Scientist: The target is a survivin-related apoptosis inhibitor from Chironomini: MPSLDKTNSSNISTGLEKLETLLKTLKLFEEDRVKTFEDWSFSEDEKCSISEMAKAGFCFTGDMSKDDDSATCFVCGKVLDGWENTDDPWIEHQKHSANCQFVKMRRSEDELTVEEFLDLFKHISRQYLTNQYKKKEAVFIEVVQNIREIIKNQQF

The starting minibinder is: MSIAEIVVLILAFIFIELLEKALKGVDKKKPLKKSDRKIIRKAIRKFIKFLKELKKEVEKEEK

This is the structural model for those sequences.
């Protein structure tokens, strides 16, 4: 199929864009996650403070003007909301995403070795790339199946 | 595996090599220091710039 070869440059450009987007939006460092919190309800002396949220891997992804206190883990992508001042971010993270690699490590950035931090970064990158390509393949397969069903339902 | 997937994986490998080079001489068994964070941030910024330039070159060939 000659036309299939012509899309390789477009697919490469899309893959480069996905990798660039991951690197630009990933809040890999705790300090970057702290900076995402605006208008957060809890002070630094509370369990659910900005500092403790960031230590447990959370970025603020909500909108307090809409009463949306959603926070998202930079590793597993789990979104949690409805935060209360007695909530321990690590405990809530583990309860709702026990398979998260950061939960399994259960240590903040300050407690990691350089090797462990690099391994975490490699894990995030691998998961992101794997999910992007699996999702694309699944959509293609679904389209093919739908076409086959339409053809089967037409009597000839 | 598609050509695009191969290219992205090669670039991910190249980035890993760049990180290892940037951290040459750093004891990886020690806790992450402020200087290590600066090195990693710089490596990420350089790689993003490289990806932007490479995307421009790929898009030129589409025309």
């Amino acid at each position: 199929m000659p036309s299939l070869d012509k899309t390789n440059s477009s697919n490469i450009s899309t893959g480069l864009e996905k990798l660039e987007t991951l690197l630009k939006t990933l809040k890999l460092f705790e300090e970057d996650r702290v900076k995402t919190f605006e208008d957060w309800s809890f002070s630094e002396d509370e369990k659910c403070s900005i500092s403790e949220m960031a230590k447990a891997g959370f970025c603020f992804t909500g909108d307090m003007s809409k009463d949306d206190d959603s926070a998202t883990c930079f590793v597993c992508g789990k979104v949690l909301d409805g935060w209360e001042n007695t909530d321990d971010p690590w405990i809530e993270h583990q309860k709702h995403s026990a398979n998260c690699q950061f939960v399994k490590m259960r240590r903040s950035e300050d407690e990691l070795t350089v090797e462990e931090f690099l391994d975490l970064f490699k894990h995030i990158s691998r998961q992101y790339l794997t999910n992007q390509y699996k999702k694309k393949e699944a959509v293609f397969i679904e389209v093919v199946q739908n076409i086959r069903e339409i053809i089967k339902n037409q009597q000839f | 595996m598609s050509i695009a997937e191969i290219v992205v994986l090669i670039l991910a490998f190249i980035f890993i090599e760049l990180l290892e080079k940037a951290l040459k001489g750093v004891d990886k068994k020690k806790p992450l220091k402020k200087s290590d964070r600066k090195i990693i941030r710089k490596a990420i910024r350089k790689f993003i710039k490289f990806l932007k330039e490479l995307k421009k070159e790929v898009e030129k060939e589409e025309k």

Colleague: Every structure and binding outcome here is a computed prediction, not a measurement.

Scientist: The first step puts aspartate in place of Glu5, in the binder's first helix. What happens?

Colleague: The modelled interface holds level. Glu5 rests against target Tyr133, and the shorter aspartate keeps that contact and adds a hydrogen bond. Neither this nor some new packing elsewhere brings a net gain, so the starting design remains the parent, the one we build on.

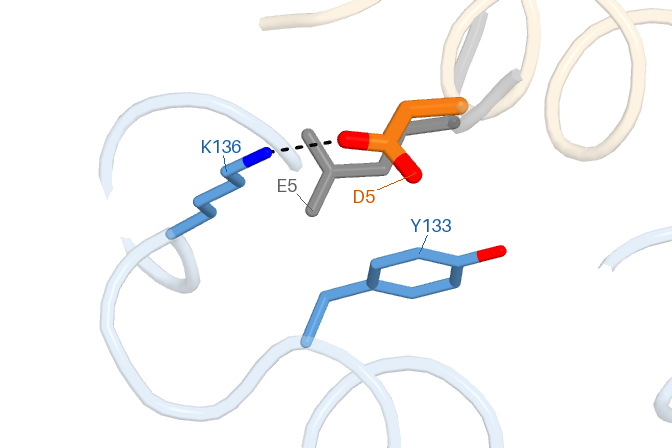
Aspartate (orange) in place of binder Glu5 (gray), with target Tyr133 and Lys136 in blue. Each close-up shows one of several predicted models, with close polar atoms joined by dashes; some don't hold up in repeat predictions, and the text doesn't count them.

Scientist: What about asparagine in place of Ala12 in the first helix, with lysine in place of Arg37 in the second?

Colleague: The predicted effect is positive, and this becomes the parent. Ala12 has no lasting partner, whereas asparagine hydrogen-bonds to target Ser125 and lies against Leu129. Lysine preserves arginine's packing with target Phe29 and its salt bridge to Glu109. The new contacts suggest position 12 as the source, but the substitutions come together, so neither can take the credit.

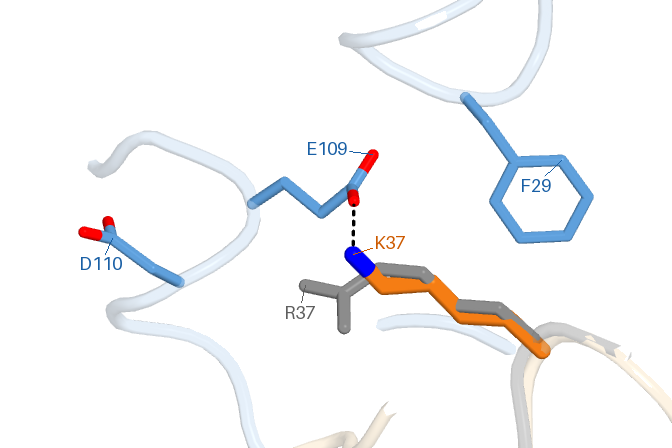
Lysine in place of binder Arg37, with target Phe29, Glu109 and Asp110.

Scientist: And arginine in place of both Ile40 and Lys55, in the second helix?

Colleague: The modelled interface deteriorates sharply, so the parent stays. There, Ile40 sits against target Phe29 and Phe117, and Lys55 forms a salt bridge with target Glu17. The variant cannot be placed reliably on the target. Forcing a charge into that aromatic patch is a plausible cause, though this step doesn't separate the substitutions.

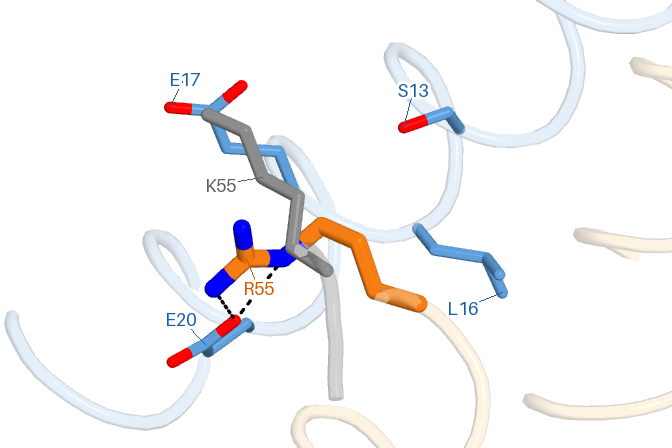
Arginine in place of binder Lys55, with target Ser13, Leu16, Glu17 and Glu20.

Scientist: How does alanine in place of Val8, in the first helix, fare?

Colleague: The modelled interface improves, and Ala8 is carried forward. Valine meets target Gly15 and Leu129; alanine keeps the Gly15 contact. Because glycine has no side chain, a small residue opposite may let the helices settle closer. In keeping with that, binder Ile3, Ala4 and Val7 gain contacts with target Asn11, Thr14 and Ile12 respectively, although some neighbouring contacts lapse.

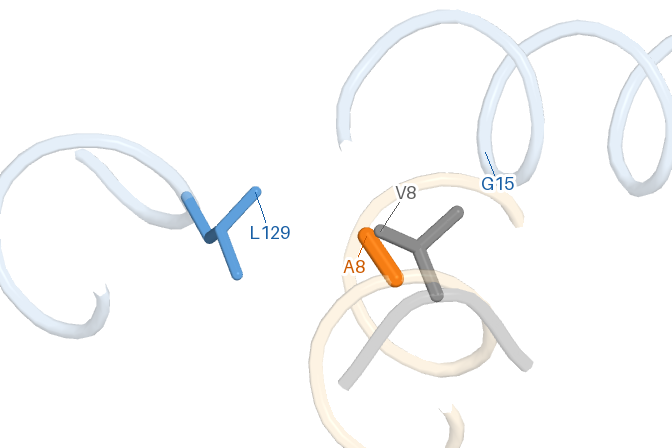
Alanine in place of binder Val8, with target Gly15 and Leu129.

Scientist: Next comes glutamine in place of Ala8, with tyrosine in place of Pro31 in the binder's loop.

Colleague: The predicted effect is strongly negative, and neither is kept. Glutamine leaves target Gly15 for Lys18, Leu19 and Leu129, and hydrogen-bonds to Tyr133. Where proline only grazes target residues 112 to 114, tyrosine leans on Glu111, Leu112 and Thr113. Despite these contacts, glutamine may wedge the helices apart, or losing proline may loosen the loop.

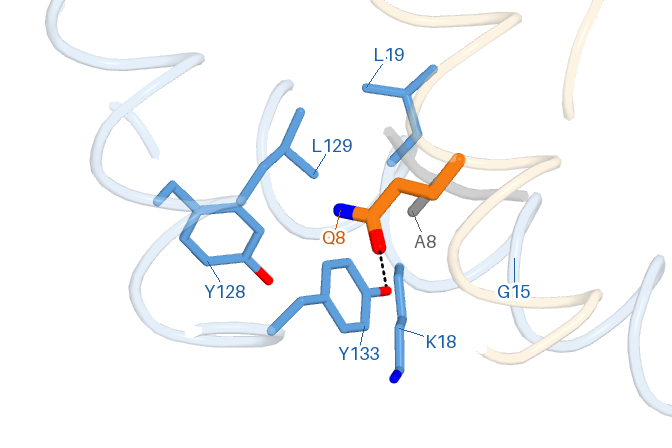
Glutamine in place of binder Ala8, with target Gly15, Lys18, Leu19, Leu129 and Tyr133.

Scientist: What follows from threonine in place of Val7 and glycine in place of Leu9, both in the first helix?

Colleague: A large deterioration of the modelled interface, so both are dropped. Threonine retains valine's contacts with target Ile12 and Gly15. Leu9 reaches target Leu129, Thr130 and Phe140, while glycine merely brushes Leu129. Glycine removes hydrophobic surface and tends to destabilize helices, which could explain the result, but the more polar threonine may contribute too.

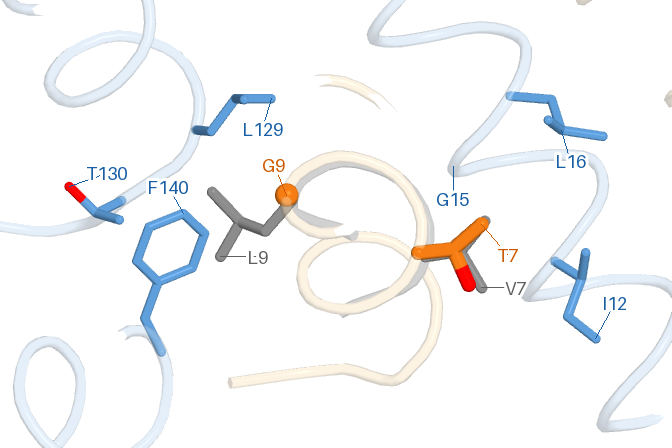
Threonine and glycine in place of binder Val7 and Leu9, with target Ile12, Gly15, Leu129, Thr130 and Phe140.

Scientist: And proline in place of Lys28, in the loop?

Colleague: The predicted effect is neutral, and the parent stands. Lysine lies along target Val114, Glu115 and Leu118, with a backbone hydrogen bond to Glu115. Proline keeps that bond and adds another to Val114, but its packing narrows to Glu115. The gains and losses may cancel.

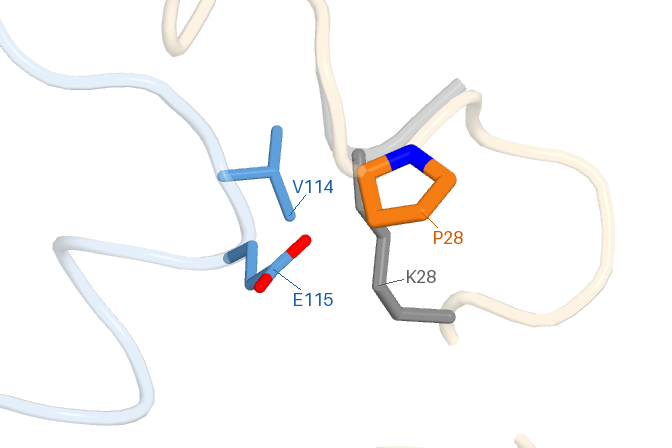
Proline in place of binder Lys28, with target Val114 and Glu115.

Scientist: What does isoleucine in place of Phe47 do in the second helix?

Colleague: The modelled interface deteriorates, so Phe47 stays. Its ring reaches target Leu19, while isoleucine finds no regular partner, and contacts shift along the binder's first helix. The shorter, branched side chain probably fills this space less well, even though it is hydrophobic too.

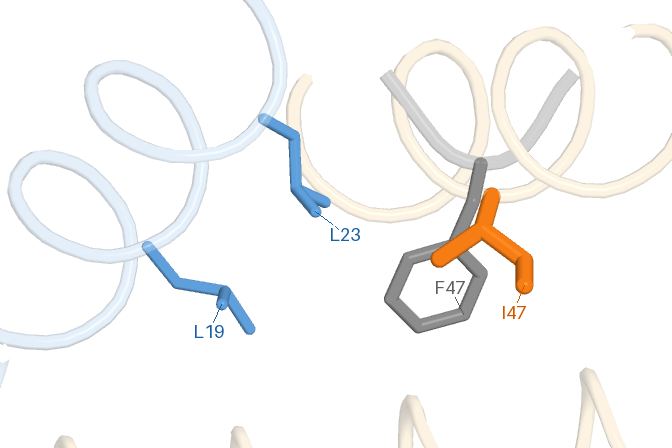
Isoleucine in place of binder Phe47, with target Leu19 and Leu23.

Scientist: And phenylalanine in place of Ile16, in the first helix?

Colleague: This has a positive predicted effect and gives a new parent. Isoleucine touches target Phe121 and Lys122; phenylalanine keeps both and extends to Ser125. Binder Ile44 also gains contact with target Leu23 and Phe121. The larger ring plausibly fits better against the target's aromatic ring and the hydrocarbon part of its lysine.

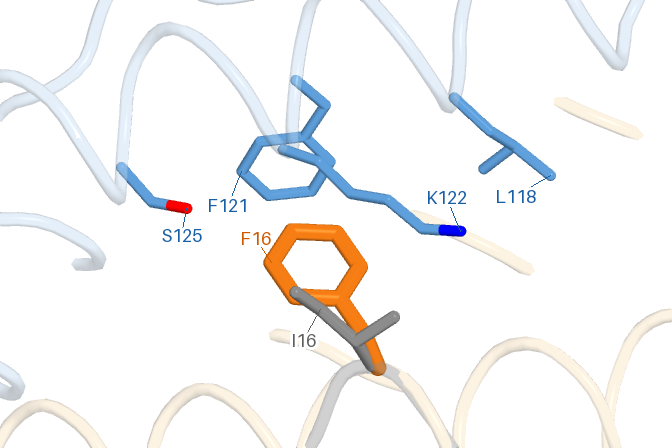
Phenylalanine in place of binder Ile16, with target Leu118, Phe121, Lys122 and Ser125.

Scientist: The next step is asparagine in place of Glu57, in the second helix.

Colleague: The modelled interface is essentially unchanged. Neither side chain engages the target consistently, which probably explains why removing the charge matters so little. The parent keeps Glu57.

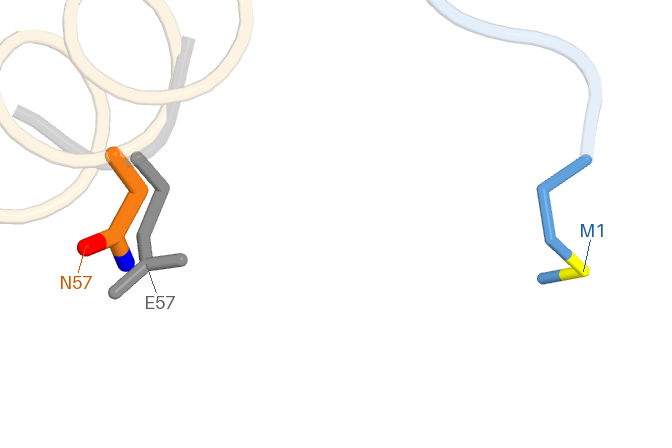
Asparagine in place of binder Glu57, with target Met1.

Scientist: How about isoleucine in place of Val7?

Colleague: No clear effect is predicted, and valine stays. Isoleucine still meets target Ile12 but trades Gly15 for Asn11, while some packing elsewhere falls away, including that of binder Ile10 with target Ile147. The extra bulk appears to be tolerated without adding anything.

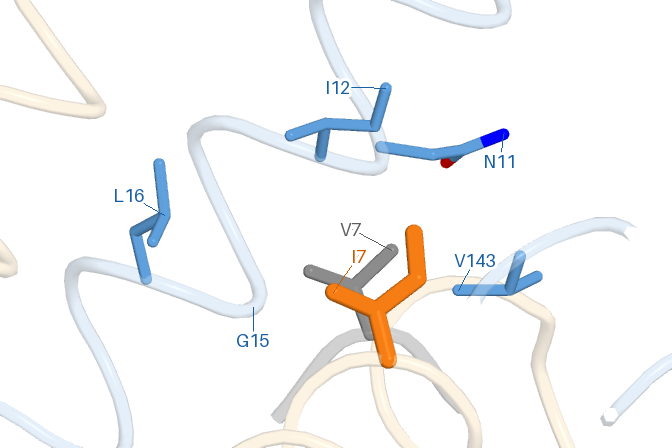
Isoleucine in place of binder Val7, with target Asn11, Ile12 and Gly15.

Scientist: And serine in place of Ala8?

Colleague: The modelled interface stays level, so alanine is retained. In the current parent it touches target Gly15 and Leu129, and serine does likewise. Alongside alanine's advantage over valine, this suggests that small size matters more here than hydrophobicity.

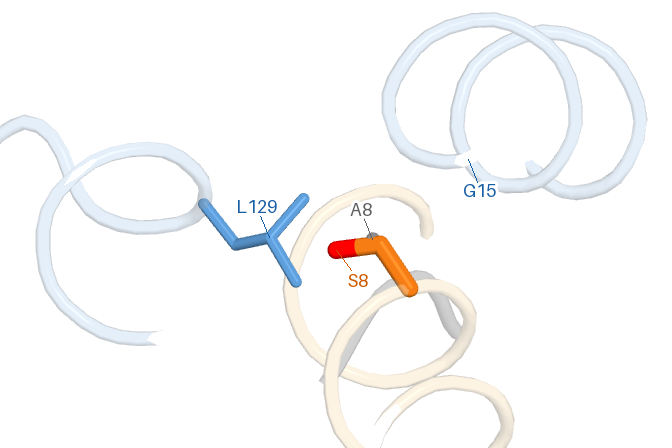
Serine in place of binder Ala8, with target Gly15 and Leu129.

Scientist: What happens with tyrosine in place of Leu54, in the second helix?

Colleague: The predicted effect is neutral, leaving the parent as it is. Either side chain rests against target Leu16. Binder Phe47 picks up target Leu19 while other packing is lost, so there seems to be room for a ring but no net benefit.

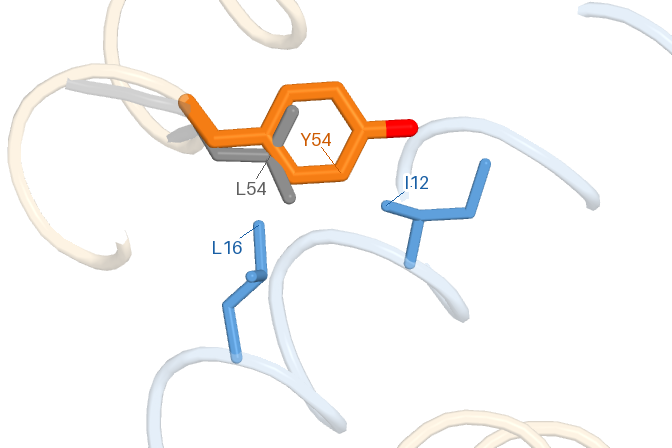
Tyrosine in place of binder Leu54, with target Ile12 and Leu16.

Scientist: And asparagine in place of Arg41, in the same helix?

Colleague: The modelled interface neither improves nor deteriorates, and Arg41 remains. Asparagine preserves the contact with target Phe29 but gives up the salt bridge to Asp32. That bridge apparently contributes little, as is common when water competes for the charges.

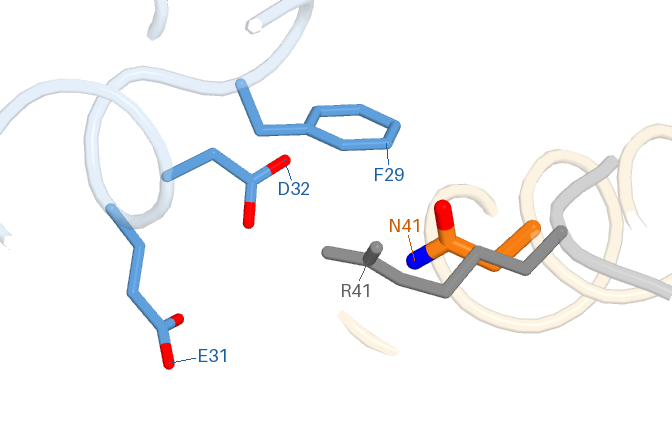
Asparagine in place of binder Arg41, with target Phe29, Glu31 and Asp32.

Scientist: What about leucine in place of Asn12, together with tyrosine in place of Lys52 in the second helix?

Colleague: Together they make little predicted difference, and neither is adopted. Leucine loses the hydrogen bond to target Ser125 but nestles among target Leu19, Ser125, Arg126 and Leu129. Tyrosine gives up lysine's contact with target Glu20, while removing a positive charge near target Lys24. The hydrogen bond seems replaceable, although opposing effects of the substitutions could be hidden.

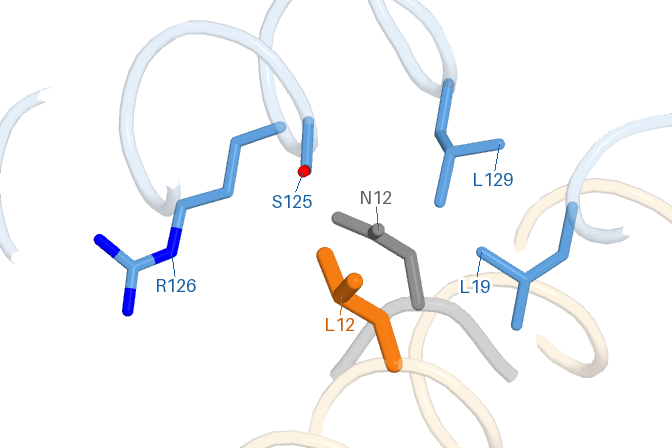
Leucine in place of binder Asn12, with target Leu19, Ser125, Arg126 and Leu129.

Scientist: Then leucine in place of Phe13 and valine in place of Leu18, in the first helix?

Colleague: The modelled interface holds steady, as does the parent. Phe13 touches target Val144 and Arg148, which leucine no longer does, and binder position 18 has no persistent contact either way. The Arg148 contact also vanishes in several other neutral steps, so it looks dispensable.

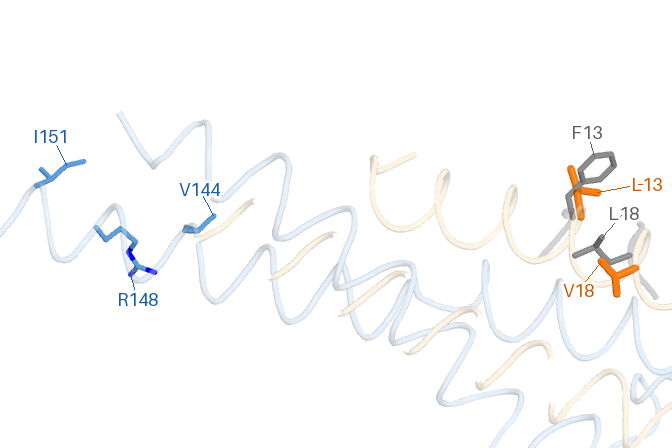
Leucine and valine in place of binder Phe13 and Leu18, with target Val144, Arg148 and Ile151.

Scientist: And lysine in place of Glu20 in the binder's first helix, with methionine in place of Glu59 in the second?

Colleague: The predicted effect is negligible, so neither carries forward. Lysine loses the salt bridge to target Lys122, and methionine, like glutamate, only skims target Ser13. A charge reversal might be expected to hurt, but the flexible lysine may simply turn toward solvent.

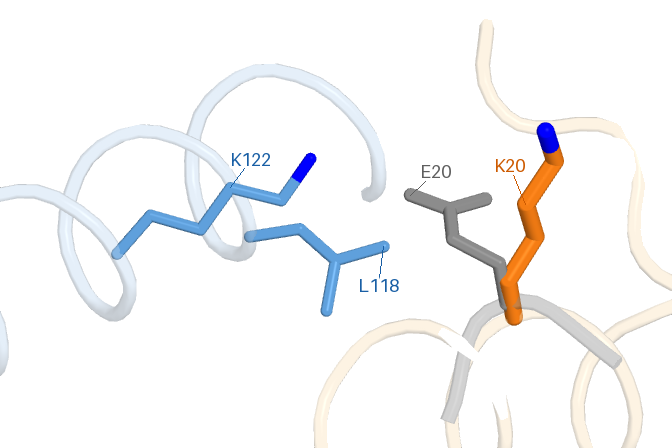
Lysine in place of binder Glu20, with target Leu118 and Lys122.

Scientist: What does lysine in place of Glu61 do, near the end of the second helix?

Colleague: It leaves the modelled interface much the same, and Glu61 stays. Neither residue has a stable partner on the target, so the charge here probably matters little.

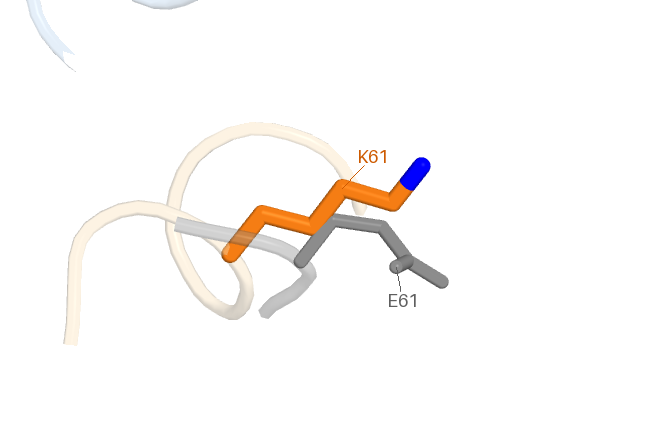
Lysine in place of binder Glu61, with no target residue near enough to show.

Scientist: And alanine in place of Val7?

Colleague: The predicted effect is neutral, and the parent is kept. Alanine lets go of target Gly15 but still touches Ile12. Since alanine, valine and isoleucine fare alike, this position seems relaxed about size.

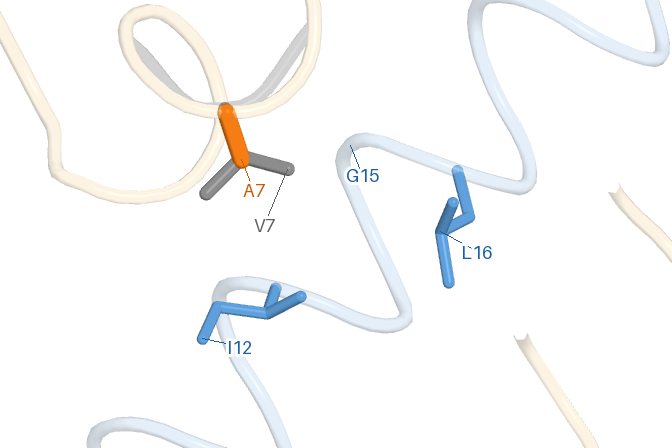
Alanine in place of binder Val7, with target Ile12, Gly15 and Leu16.

Scientist: Which design comes out best overall?

Colleague: The one with alanine in place of Val8, asparagine in place of Ala12, phenylalanine in place of Ile16 and lysine in place of Arg37. Its interface is confidently modelled and greatly improved over the start. Its sequence is: MSIAEIVALILNFIFFELLEKALKGVDKKKPLKKSDKKIIRKAIRKFIKFLKELKKEVEKEEK

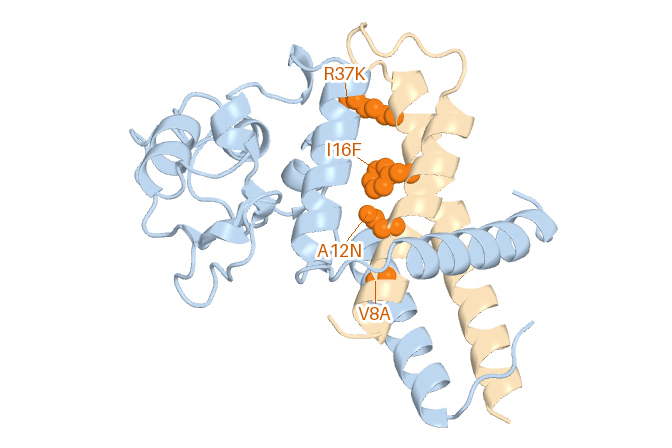
The final complex, with the target pale blue, the binder pale orange, and binder Ala8, Asn12, Phe16 and Lys37 side chains as orange spheres.

Scientist: So what does this target want from a binder?

Colleague: The predictions favor two helices with a closely fitted, largely hydrophobic face. On the first, they favor a small residue at position 8 opposite target Gly15, and an aromatic ring at 16 against target Phe121 and Lys122. Position 12 appears to suit asparagine or leucine reaching target Ser125 and Leu129, and position 9 a leucine against Leu129, though both readings rest on paired substitutions.

On the second helix, they favor phenylalanine over isoleucine at 47 and, probably, a hydrophobic residue at 40 against target Phe29 and Phe117. Lysine or arginine at 37 can pair with target Glu109. In the connecting loop, positions 28, 30 and 32 make backbone hydrogen bonds to target Glu115, Val114 and Leu112 respectively.

The substitutions to avoid are glutamine at 8, glycine at 9 and arginine at 40, each the likeliest culprit in a pair with a strongly negative predicted effect. Charge changes at binder positions 20, 41, 57 and 61 make little difference, so predicted binding seems to depend more on how side chains fit the hydrophobic face than on these charges.